Tuning an antibody Fv against an ArsR family regulator

This site posed a problem of mixed chemistry. On one side lay histidines, arginines and glutamates, whose charges and hydrogen-bonding groups need partners once water is pushed away. Beside them ran a helix with exposed valine, alanine and leucine side chains, and a binder had to accommodate both surfaces at once. The target was an ArsR family transcriptional regulator from Desulfobulbaceae, possibly just one domain of it.

Target sequence: MRIYDLVMKDIADILKGLSEEVRLRLLLLLHRHGELCVCELIGALGLPQSTISRHLAYLKHSGWVTGSRRGAWMHYRLAPNPEPLRREILSALAGEAKNRAEVQQDEVNLALYLQNKTNQERCR

Starting antibody Fv: VH: EVKLEESGGGLVQPGGSMKLSCAASGFTFSNYNMNWVRQSPEKGLEWVAEITSRDYVEAIYYAESVKERFTILRDDSKSSVYLQMNSLRAEDTGIYYCSRSPSRSRRSRYGGMGVWGAGTTVTVSS VL: DIQMTQSPTSLSASVGETVTITCRTSENYQLPVTWYQQKQGKSPQVLVYNSKNLADGVPSRFSGSGSGTQYSLKINSLQPEDFGTYYCQHNLFLPKTFGGGTKLEIK

Co-folded model of the target and the binder:
């Protein structure tokens, strides 16, 4: 339904959500790994919590992700049932980014974060 | 009992097409990522493709050697994953396994492919 | 792509011996490595995941270790049921690359 209602401003707003390196990296981790909590995203990117939270809020406002609170922690995932444009953009970004050093380092850092048992319990 | 069962293998000529099926039972299929892995004497085990669960936007990944020729698909209502293989080559010959990757649980995310079917043999020969 | 090089390609040992199988990676990352056992005529089964964690039901005589570019699977007090082929695999990047395999034969 919403697809045939898109005007050029809507398309511009979708793309504006992605006009930041941090938001691209967050989105790519969520695309590959599904749901992640803020702690895991901080561990992967190595950026301050305030920076990560601000960009996640932007992605949520722009319709790219949804969040849910589980106890003290926010968890994020890609928004369900995205418009065809968003699916095509995600596919193109994932293909382009897979060999980028920044994306590979985020994957390494996430894996290291998740191997620590204390960290595994923190985001429950 | 968690079980995966492949079918659809057989003999096919180079350039031909074939569709493999994998029926799953004993677990909530829609929560898991599914893979195809093939095995030949020359190459050993070779990962072919992965399709993630559809609870959200699914991601689909292919080995470079099969990209644009093979298509992985899932049907959660039938608890099944498929591999459509086109433009088959002799080097595609092997035993094709369906396997289940870990759920998106944080604890098991890097647990490898814990459940495998018995495999179905694909022979690409003149 | 990350390439996984296993050594030795084949290995003969007696029941009761301790053996080590090594997997070297083409890149110096801290990889989540999985070790599989494949008995003749069967599909692979997970032994070790995340480089060092035993899968459920795997005997404690199996252990995994390593970091960086070198990972090992050790089998203490080898038993007759341990013969077969062993594969390493990384799970961090795509494609999910397997090692070439190590065939373990019991004398």
């Amino acid at each position: 339904m919403r697809i045939y209602d898109l005007v050029m401003k809507d398309i511009a707003d979708i793309l504006k959500g992605l006009s930041e390196e941090v938001r691209l990296r967050l989105l790519l981790l969520l695309h590959r790994h599904g749901e992640l909590c803020v702690c895991e995203l901080i561990g992967a990117l190595g950026l301050p919590q305030s920076t990560i939270s601000r960009h996640l809020a932007y992605l949520k406002h722009s319709g790219w992700v949804t969040g849910s609170r589980r106890g003290a922690w926010m968890h994020y995932r890609l928004a369900p049932n995205p418009e065809p444009l968003r699916r095509e953009i995600l596919s193109a970004l994932a293909g382009e980014a897979k060999n980028r050093a920044e994306v590979q380092q985020d994957e390494v850092n996430l894996a290291l974060y998740l191997q620590n048992k204390t960290n595994q319990e923190r985001c429950r | 009992e968690v079980k995966l069962e492949e079918s659809g293998g057989g003999l096919v000529q180079p350039g031909g097409s074939m569709k493999l099926s994998c029926a799953a039972s004993g677990f909530t299929f829609s929560n898991y990522n599914m893979n195809w892995v093939r095995q030949s004497p020359e190459k050993g085990l070779e990962w072919v493709a992965e399709i993630t669960s559809r609870d959200y936007v699914e991601a689909i990944y292919y080995a470079e050697s099969v990209k644009e020729r093979f298509t992985i698909l899932r049907d959660d209502s039938k608890s099944s994953v498929y591999l459509q293989m086109n433009s088959l080559r002799a080097e595609d010959t092997g035993i094709y396994y369906c396997s289940r990757s870990p759920s998106r649980s944080r604890r098991s995310r890097y647990g490898g492919m814990g459940v495998w079917g018995a495999g179905t043999t694909v022979t690409v020969s003149s | 792509d990350i390439q996984m090089t296993q050594s030795p390609t084949s290995l003969s040992a007696s029941v009761g011996e301790t053996v080590t199988i090594t997997c070297r990676t083409s890149e110096n990352y801290q990889l989540p490595v999985t070790w599989y056992q494949q008995k003749q005529g069967k599909s692979p089964q997970v032994l070790v995941y995340n480089s060092k964690n035993l899968a459920d039901g795997v005997p404690s005589r199996f252990s995994g270790s390593g970091s960086g570019t070198q990972y090992s699977l050790k089998i203490n007090s080898l038993q007759p049921e341990d013969f077969g082929t062993y594969y390493c695999q990384h799970n961090l990047f795509l494609p999910k690359t397997f090692g070439g395999g190590t065939k373990l034969e019991i004398k």

Every structure and outcome here was computed from a model of the binding interface, and none was measured. Binder residues carry H: for the heavy chain or L: for the light chain, and target residues have no prefix. Numbering runs sequentially along each chain.

In the starting model, CDR-H2 rested on H31 and on the stretch from R77 to P82. CDR-H3 reached H33, E40 and H75, as well as A111 and L114 on the helix. The light chain covered that helix from Q104 to L112 and also held R32. Each round was built on the best design so far, which we'll call the reference.

1. Let's talk about L:L92Y, in CDR-L3. It was predicted to hurt binding badly. The leucine had packed against E107 and V108 while its backbone hydrogen-bonded to R32, so this one residue linked the two parts of the site. With tyrosine, no reliable pose emerged. A long, rigid ring probably could not fit where the branched leucine sat, and displacing the backbone would have put the bond to R32 at risk too.

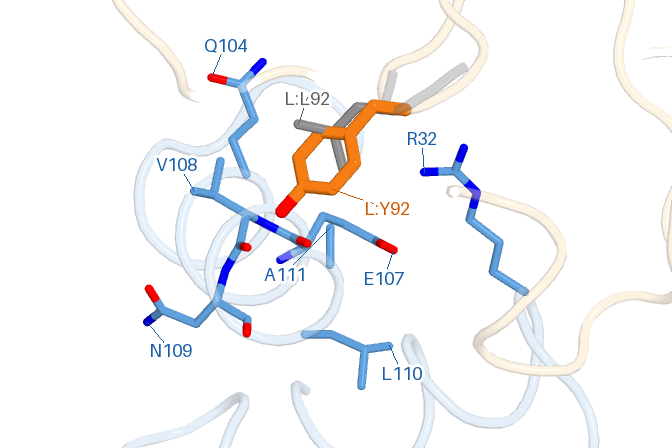
L:L92Y laid onto the earlier design's pose near R32, E107 and V108, with the old side chain in gray, the new one in orange and target residues in blue. The close-ups each come from a single predicted structure, whose polar contacts are dashed; a bond that most other predictions lack is treated as absent in the text.

2. In simulations of the complex, the L:F93H variant bound far less favorably than the reference. Next door in CDR-L3, the phenylalanine had lain against Q104 and V108. Histidine kept a flat ring, yet the model could no longer place the binder with confidence. Imidazole is smaller and much more polar than a phenyl ring, which suggested that this spot needed a nonpolar surface.

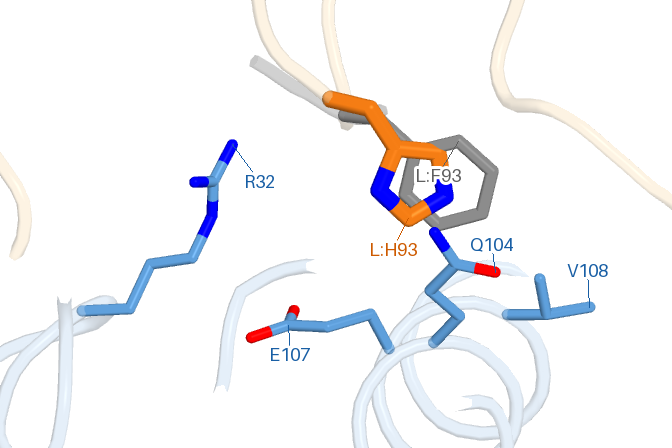
L:F93H with target residues R32, Q104, E107 and V108.

3. The modelled interface for H:R106S/L:F93V came out far worse than that of the reference. H:R106, in CDR-H3, had formed a salt bridge with E40 and a hydrogen bond to H75. Serine has neither the charge nor the reach for that job, and valine offered much less surface toward Q104 and V108 than phenylalanine had. The pair gave no dependable pose, and either mutation could have been responsible.

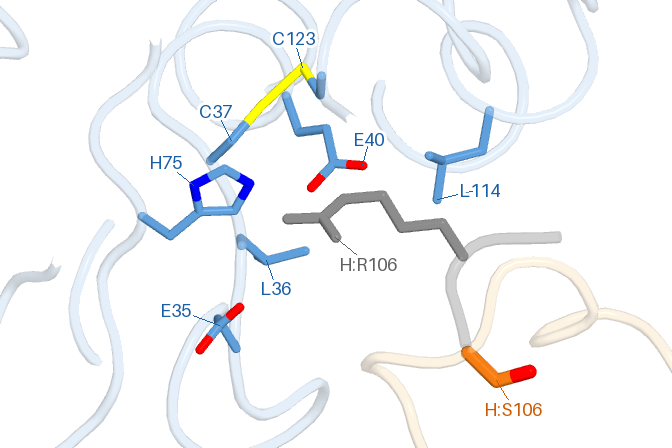
H:R106S laid onto the earlier design's pose, with E35, E40 and H75 nearby.

4. With H:R109L/L:Q30V, the binder was expected to hold the target much less strongly. H:R109 in CDR-H3 had leaned on H33 and L114, and L:Q30 in CDR-L1 on L112. Hydrophobic replacements might sound suitable beside two leucines, but the complex lost any well-defined arrangement. Both new side chains were shorter and perhaps fell short of their partners, though their effects could not be separated.

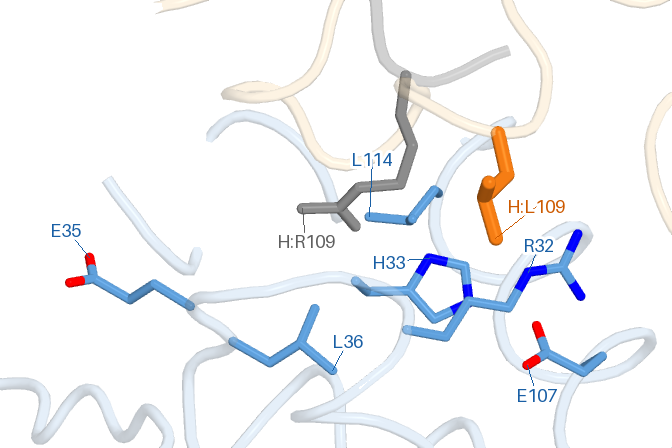
H:R109L laid onto the earlier design's pose, near H33, E35 and L114.

5. The H:S108Y variant looked like a better binder than the reference in the predictions. Neither serine nor tyrosine at this CDR-H3 position made a steady contact with the target, so the interest lay elsewhere. H:R104 left its uncomfortable place near the like-charged R77, hydrogen-bonded to the backbone of H31 and packed on R32 and H33. Meanwhile H:A59 loosened from H31, and H:R106 lost its packing on E40. The tyrosine plausibly acted by reshaping the loop, and this variant became the reference.

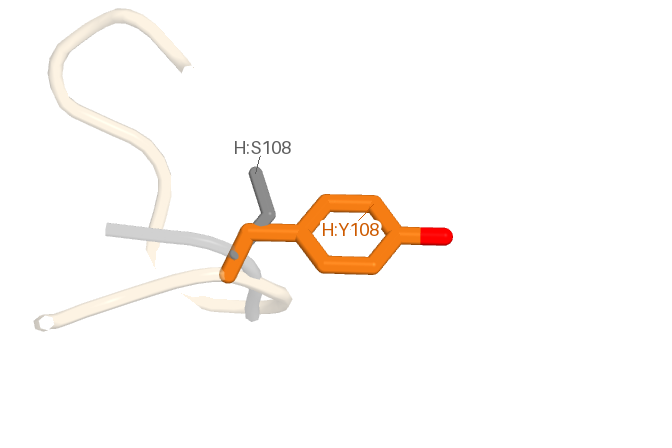
H:S108Y, with the old binder laid onto the new pose and no target residue close enough to be drawn.

6. Predicted binding by the H:A59N variant trailed that of the reference by a wide margin. This CDR-H2 alanine only grazed H31, and the asparagine did no more. Elsewhere H:R104 came off R32, although L:S51 gained a hydrogen bond to Q115, L:F93 packed on V108, and H:K67 moved away from the like-charged K98. Those mixed changes did not explain so large a drop.

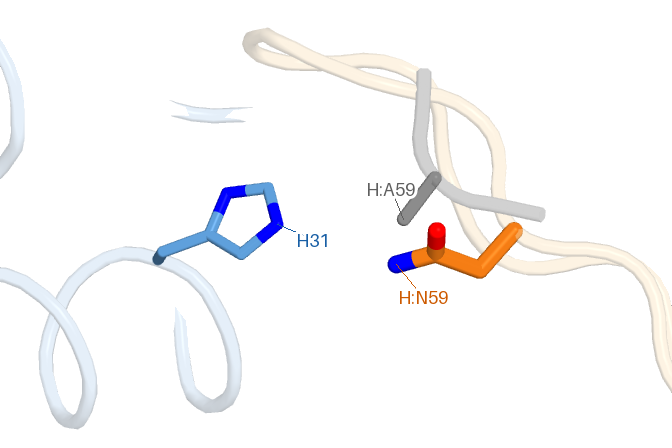
H:A59N beside target residue H31.

7. Now let's talk about H:V57Q, also in CDR-H2. The predicted harm to binding was severe. In the reference, the valine packed against R87, L90 and S91, and its backbone hydrogen-bonded to H31. Glutamine left the model without a trustworthy pose. A compact hydrophobic side chain had probably helped seat the loop, whereas a longer, flexible amide would be costly to bury near L90.

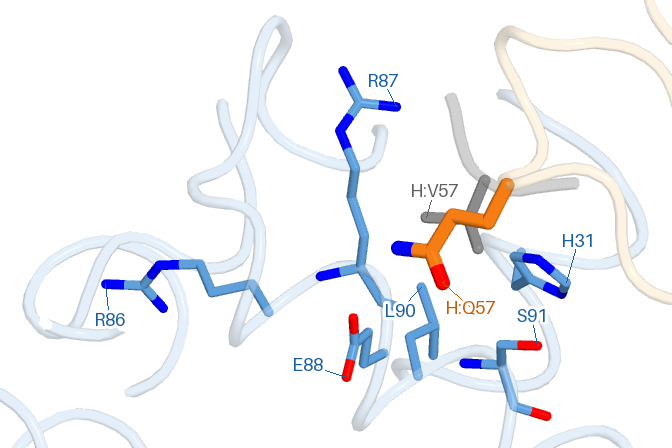
H:V57Q laid onto the earlier design's pose, among H31, R87, L90 and S91.

8. When the complex was simulated with L:F93E/L94I, binding was much less favorable than for the reference. At this stage L:F93 packed on Q104, and its CDR-L3 neighbor L:L94 on K98. The variant could not be docked with any certainty. Isoleucine was a conservative swap, but glutamate brought a negative charge to a nonpolar position not far from E107. That made it the likelier culprit, although this round alone could not show it.

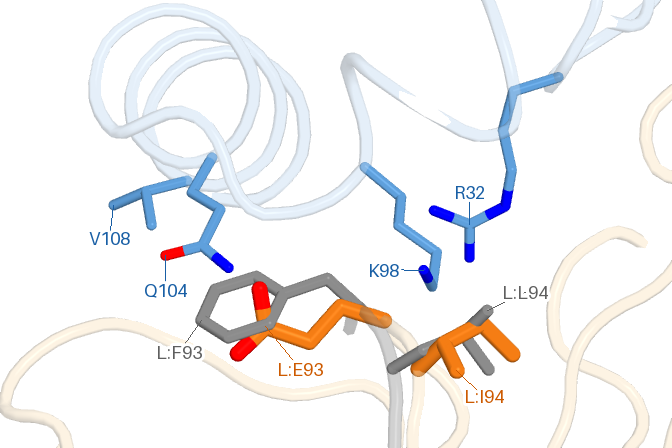
L:F93E/L94I laid onto the earlier design's pose, with R32, K98, Q104 and V108.

9. For H:R104F/L:N91G, the computed interface was far poorer than the reference's. H:R104 had been hydrogen-bonding to the backbone of H31 and lying along R32, H33 and G34, while L:N91 in CDR-L3 made a backbone hydrogen bond to R32. No convincing pose remained. Phenylalanine has no side-chain donor, and glycine may have made the light-chain loop too flexible. Both mutations bore on the same short target segment, so the blame could not be divided.

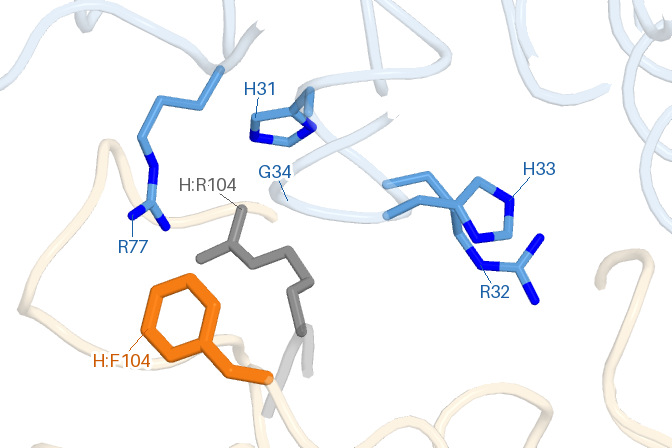
H:R104F laid onto the earlier design's pose, beside H31, R32, H33 and G34.

10. Given H:R109G, the binder was predicted to bind less strongly. The arginine had packed on H33 and hydrogen-bonded to the backbone of E35, and glycine kept no steady contact. H:R104 also lost its bond to H31 and its packing on R32 and H33. New hydrogen bonds from H:Y110 to H33 and E107, and packing of L:F93 on V108, evidently did not compensate. The arginine seemed to support the loop's arrangement as well as touching the target itself.

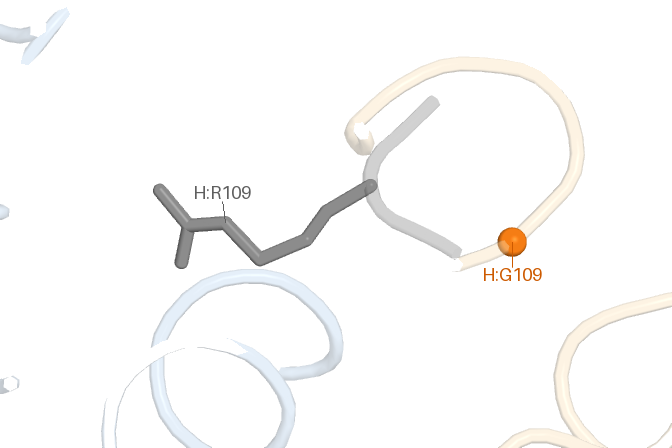
H:R109G, with the old binder laid onto the new pose and no target residue near enough to draw.

11. In the model, L:F93L/L94I looked like a stronger binder than the reference. L:L93 kept the packing on Q104 and added E107, while L:I94 lay against R32, where the leucine had touched K98. On the heavy chain, H:E58 gained a backbone hydrogen bond to H31, H:A59 packed on H31, and H:Y61 met R32. In exchange, H:V57 left L90, H:R104 left R32, and H:R109 lost its bond to E35. Round 8 had the same isoleucine on the same reference, so leucine clearly suited position 93 better than glutamate did, presumably because it is nonpolar. Which mutation produced the gain over the reference stayed open, and both were carried forward.

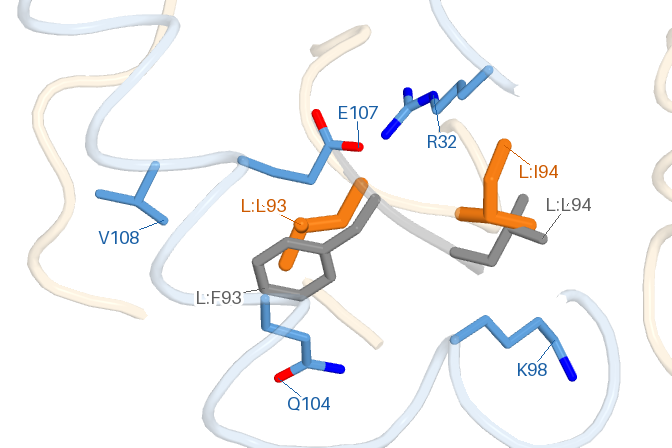
L:F93L/L94I with R32, K98, Q104 and E107.

12. Modelled binding by H:R109W/L:Y29T fell far behind that of the reference. The arginine had hydrogen-bonded to H33 and packed on L114; tryptophan packed on A111 and L114 but lost the bond. In CDR-L1, threonine scarcely reached V108, which the tyrosine had covered. The pose shifted, bringing L:L31 onto V108 and A111 and H:E64 into a salt bridge with K98. However, H:Y110 left A111, L:L92 left V108, and L:N91 lost its bond to R32. The new contacts apparently could not replace the old, though neither mutation was isolated.

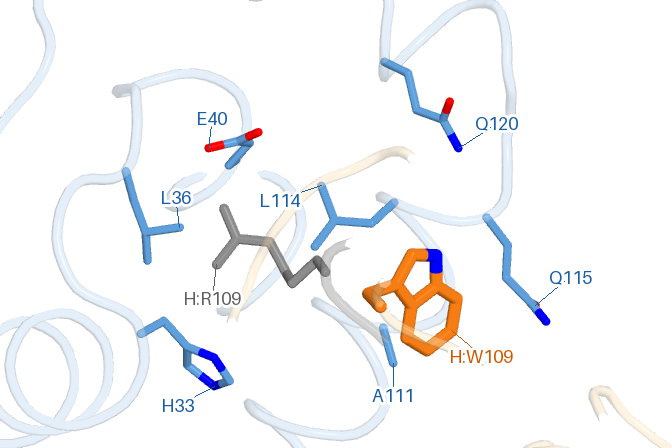
H:R109W with H33, A111 and L114 among the surrounding target residues.

13. Let's turn to L:Q30P, in CDR-L1. It was predicted to help binding. Glutamine had packed on L112, and proline kept that contact while adding Q115. Elsewhere the framework residue H:E64 formed a salt bridge with K98, and H:R109 recovered its hydrogen bond to the backbone of E35. Proline's nonpolar ring probably suited the helix surface, and its restricted backbone may have steadied the loop. This variant became the reference.

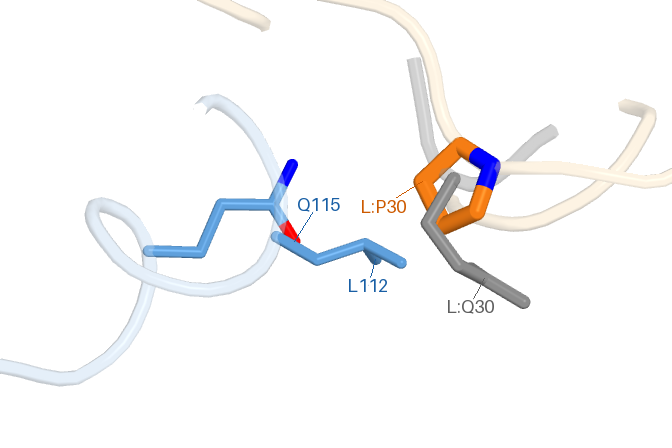
L:Q30P beside L112 and Q115.

14. Simulations of the L:Y29T/L92K variant showed far less favorable binding than the reference. Both original residues had packed on V108, with L:L92 also touching E107 and bonding to R32 through its backbone. Lysine might in principle have paired with E107, but the model settled on no credible pose. Shrinking one hydrophobic partner of V108 and charging the other probably left it poorly covered, though the share of each was unknown.

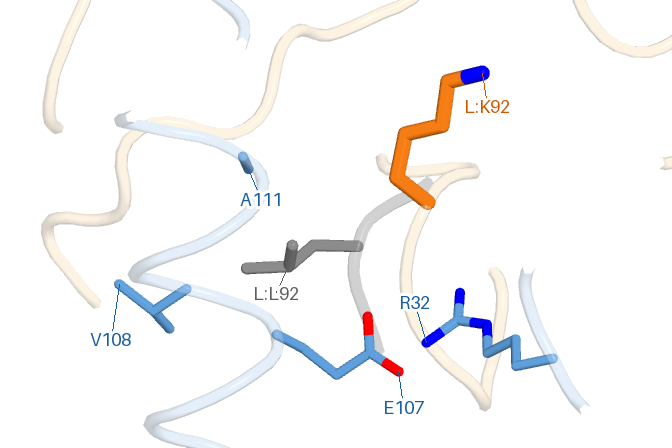
L:L92K laid onto the earlier design's pose, near R32, E107, V108 and A111.

15. The predicted interface for H:Y110F was worse than that of the reference. This CDR-H3 tyrosine had packed on H33 and A111. Phenylalanine kept A111 but traded H33 for L114, which H:R109 now touched as well, and L:N91 lost its backbone hydrogen bond to R32. The hydroxyl had no steady hydrogen bond to the target in the reference, but it may have helped keep the ring toward the polar side of the site.

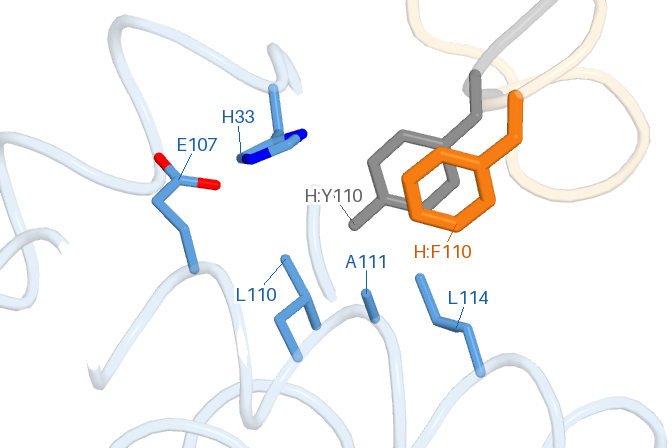
H:Y110F with H33, A111 and L114 close by.

16. With H:A59N, made this time on the current reference, the binder was expected to bind much more weakly. Alanine packed on H31, and asparagine kept that contact and even added a hydrogen bond to it. But CDR-H2 rearranged: H:D55 lost its backbone bond to R77, H:Y56 moved from G34 and E35 onto L78, and H:V57 picked up H31 and R87. Together with round 6, this suggested that the loop sat best with a small residue here, and that one added hydrogen bond was no guarantee of improvement.

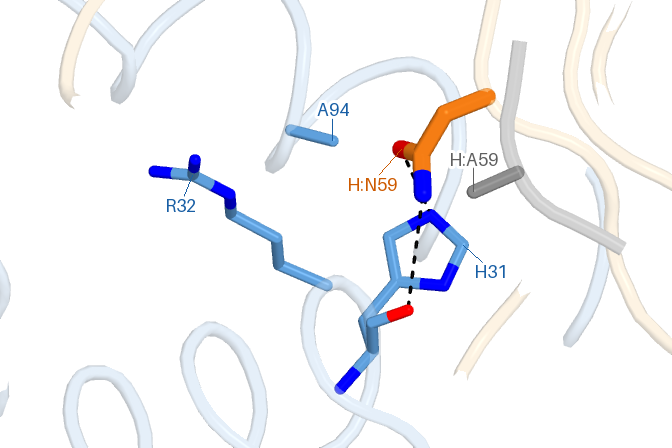
H:A59N with H31, R32 and A94.

The best design overall came from round 13 and carried H:S108Y together with L:Q30P/F93L/L94I. Its predicted binding was far better than that of the starting antibody, and its interface was modelled with confidence.

Final design: VH: EVKLEESGGGLVQPGGSMKLSCAASGFTFSNYNMNWVRQSPEKGLEWVAEITSRDYVEAIYYAESVKERFTILRDDSKSSVYLQMNSLRAEDTGIYYCSRSPSRSRRYRYGGMGVWGAGTTVTVSS VL: DIQMTQSPTSLSASVGETVTITCRTSENYPLPVTWYQQKQGKSPQVLVYNSKNLADGVPSRFSGSGSGTQYSLKINSLQPEDFGTYYCQHNLLIPKTFGGGTKLEIK

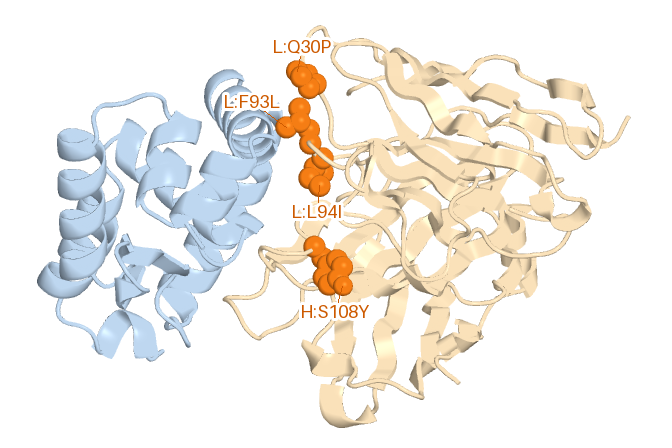
The whole final complex, with the target in pale blue, the binder in pale orange and side chains that differ from the start as orange spheres.

So what did this target want? On the polar side, the predictions favored long hydrogen-bond donors: H:R104 at the backbone of H31, H:R106 at E40 and H75, and H:R109 at E40 and the backbone of E35. Of these, only H:R109 was changed alone. Backbone hydrogen bonds from L:N91 and L:L92 held R32, those from H:E58 and H:D55 held H31 and R77, and H:E64 paired with K98.

Along the helix, the predictions favored well-fitted, largely nonpolar side chains: leucines at L:92 and L:93 across Q104, E107 and V108, tyrosine at L:29 on V108, proline at L:30 on L112 and Q115, and tyrosine at H:110 between H33 and A111. In CDR-H2 they preferred a compact valine at H:57, finally resting on L78 and P82, and a small alanine at H:59. Tyrosine at H:108 was favored even without a steady target contact.

The predictions argued against polar or charged residues at L:93, a bulky ring at L:92, amide side chains at H:57 or H:59, removing the hydroxyl of H:Y110, and giving up the arginines of CDR-H3 that reached the target.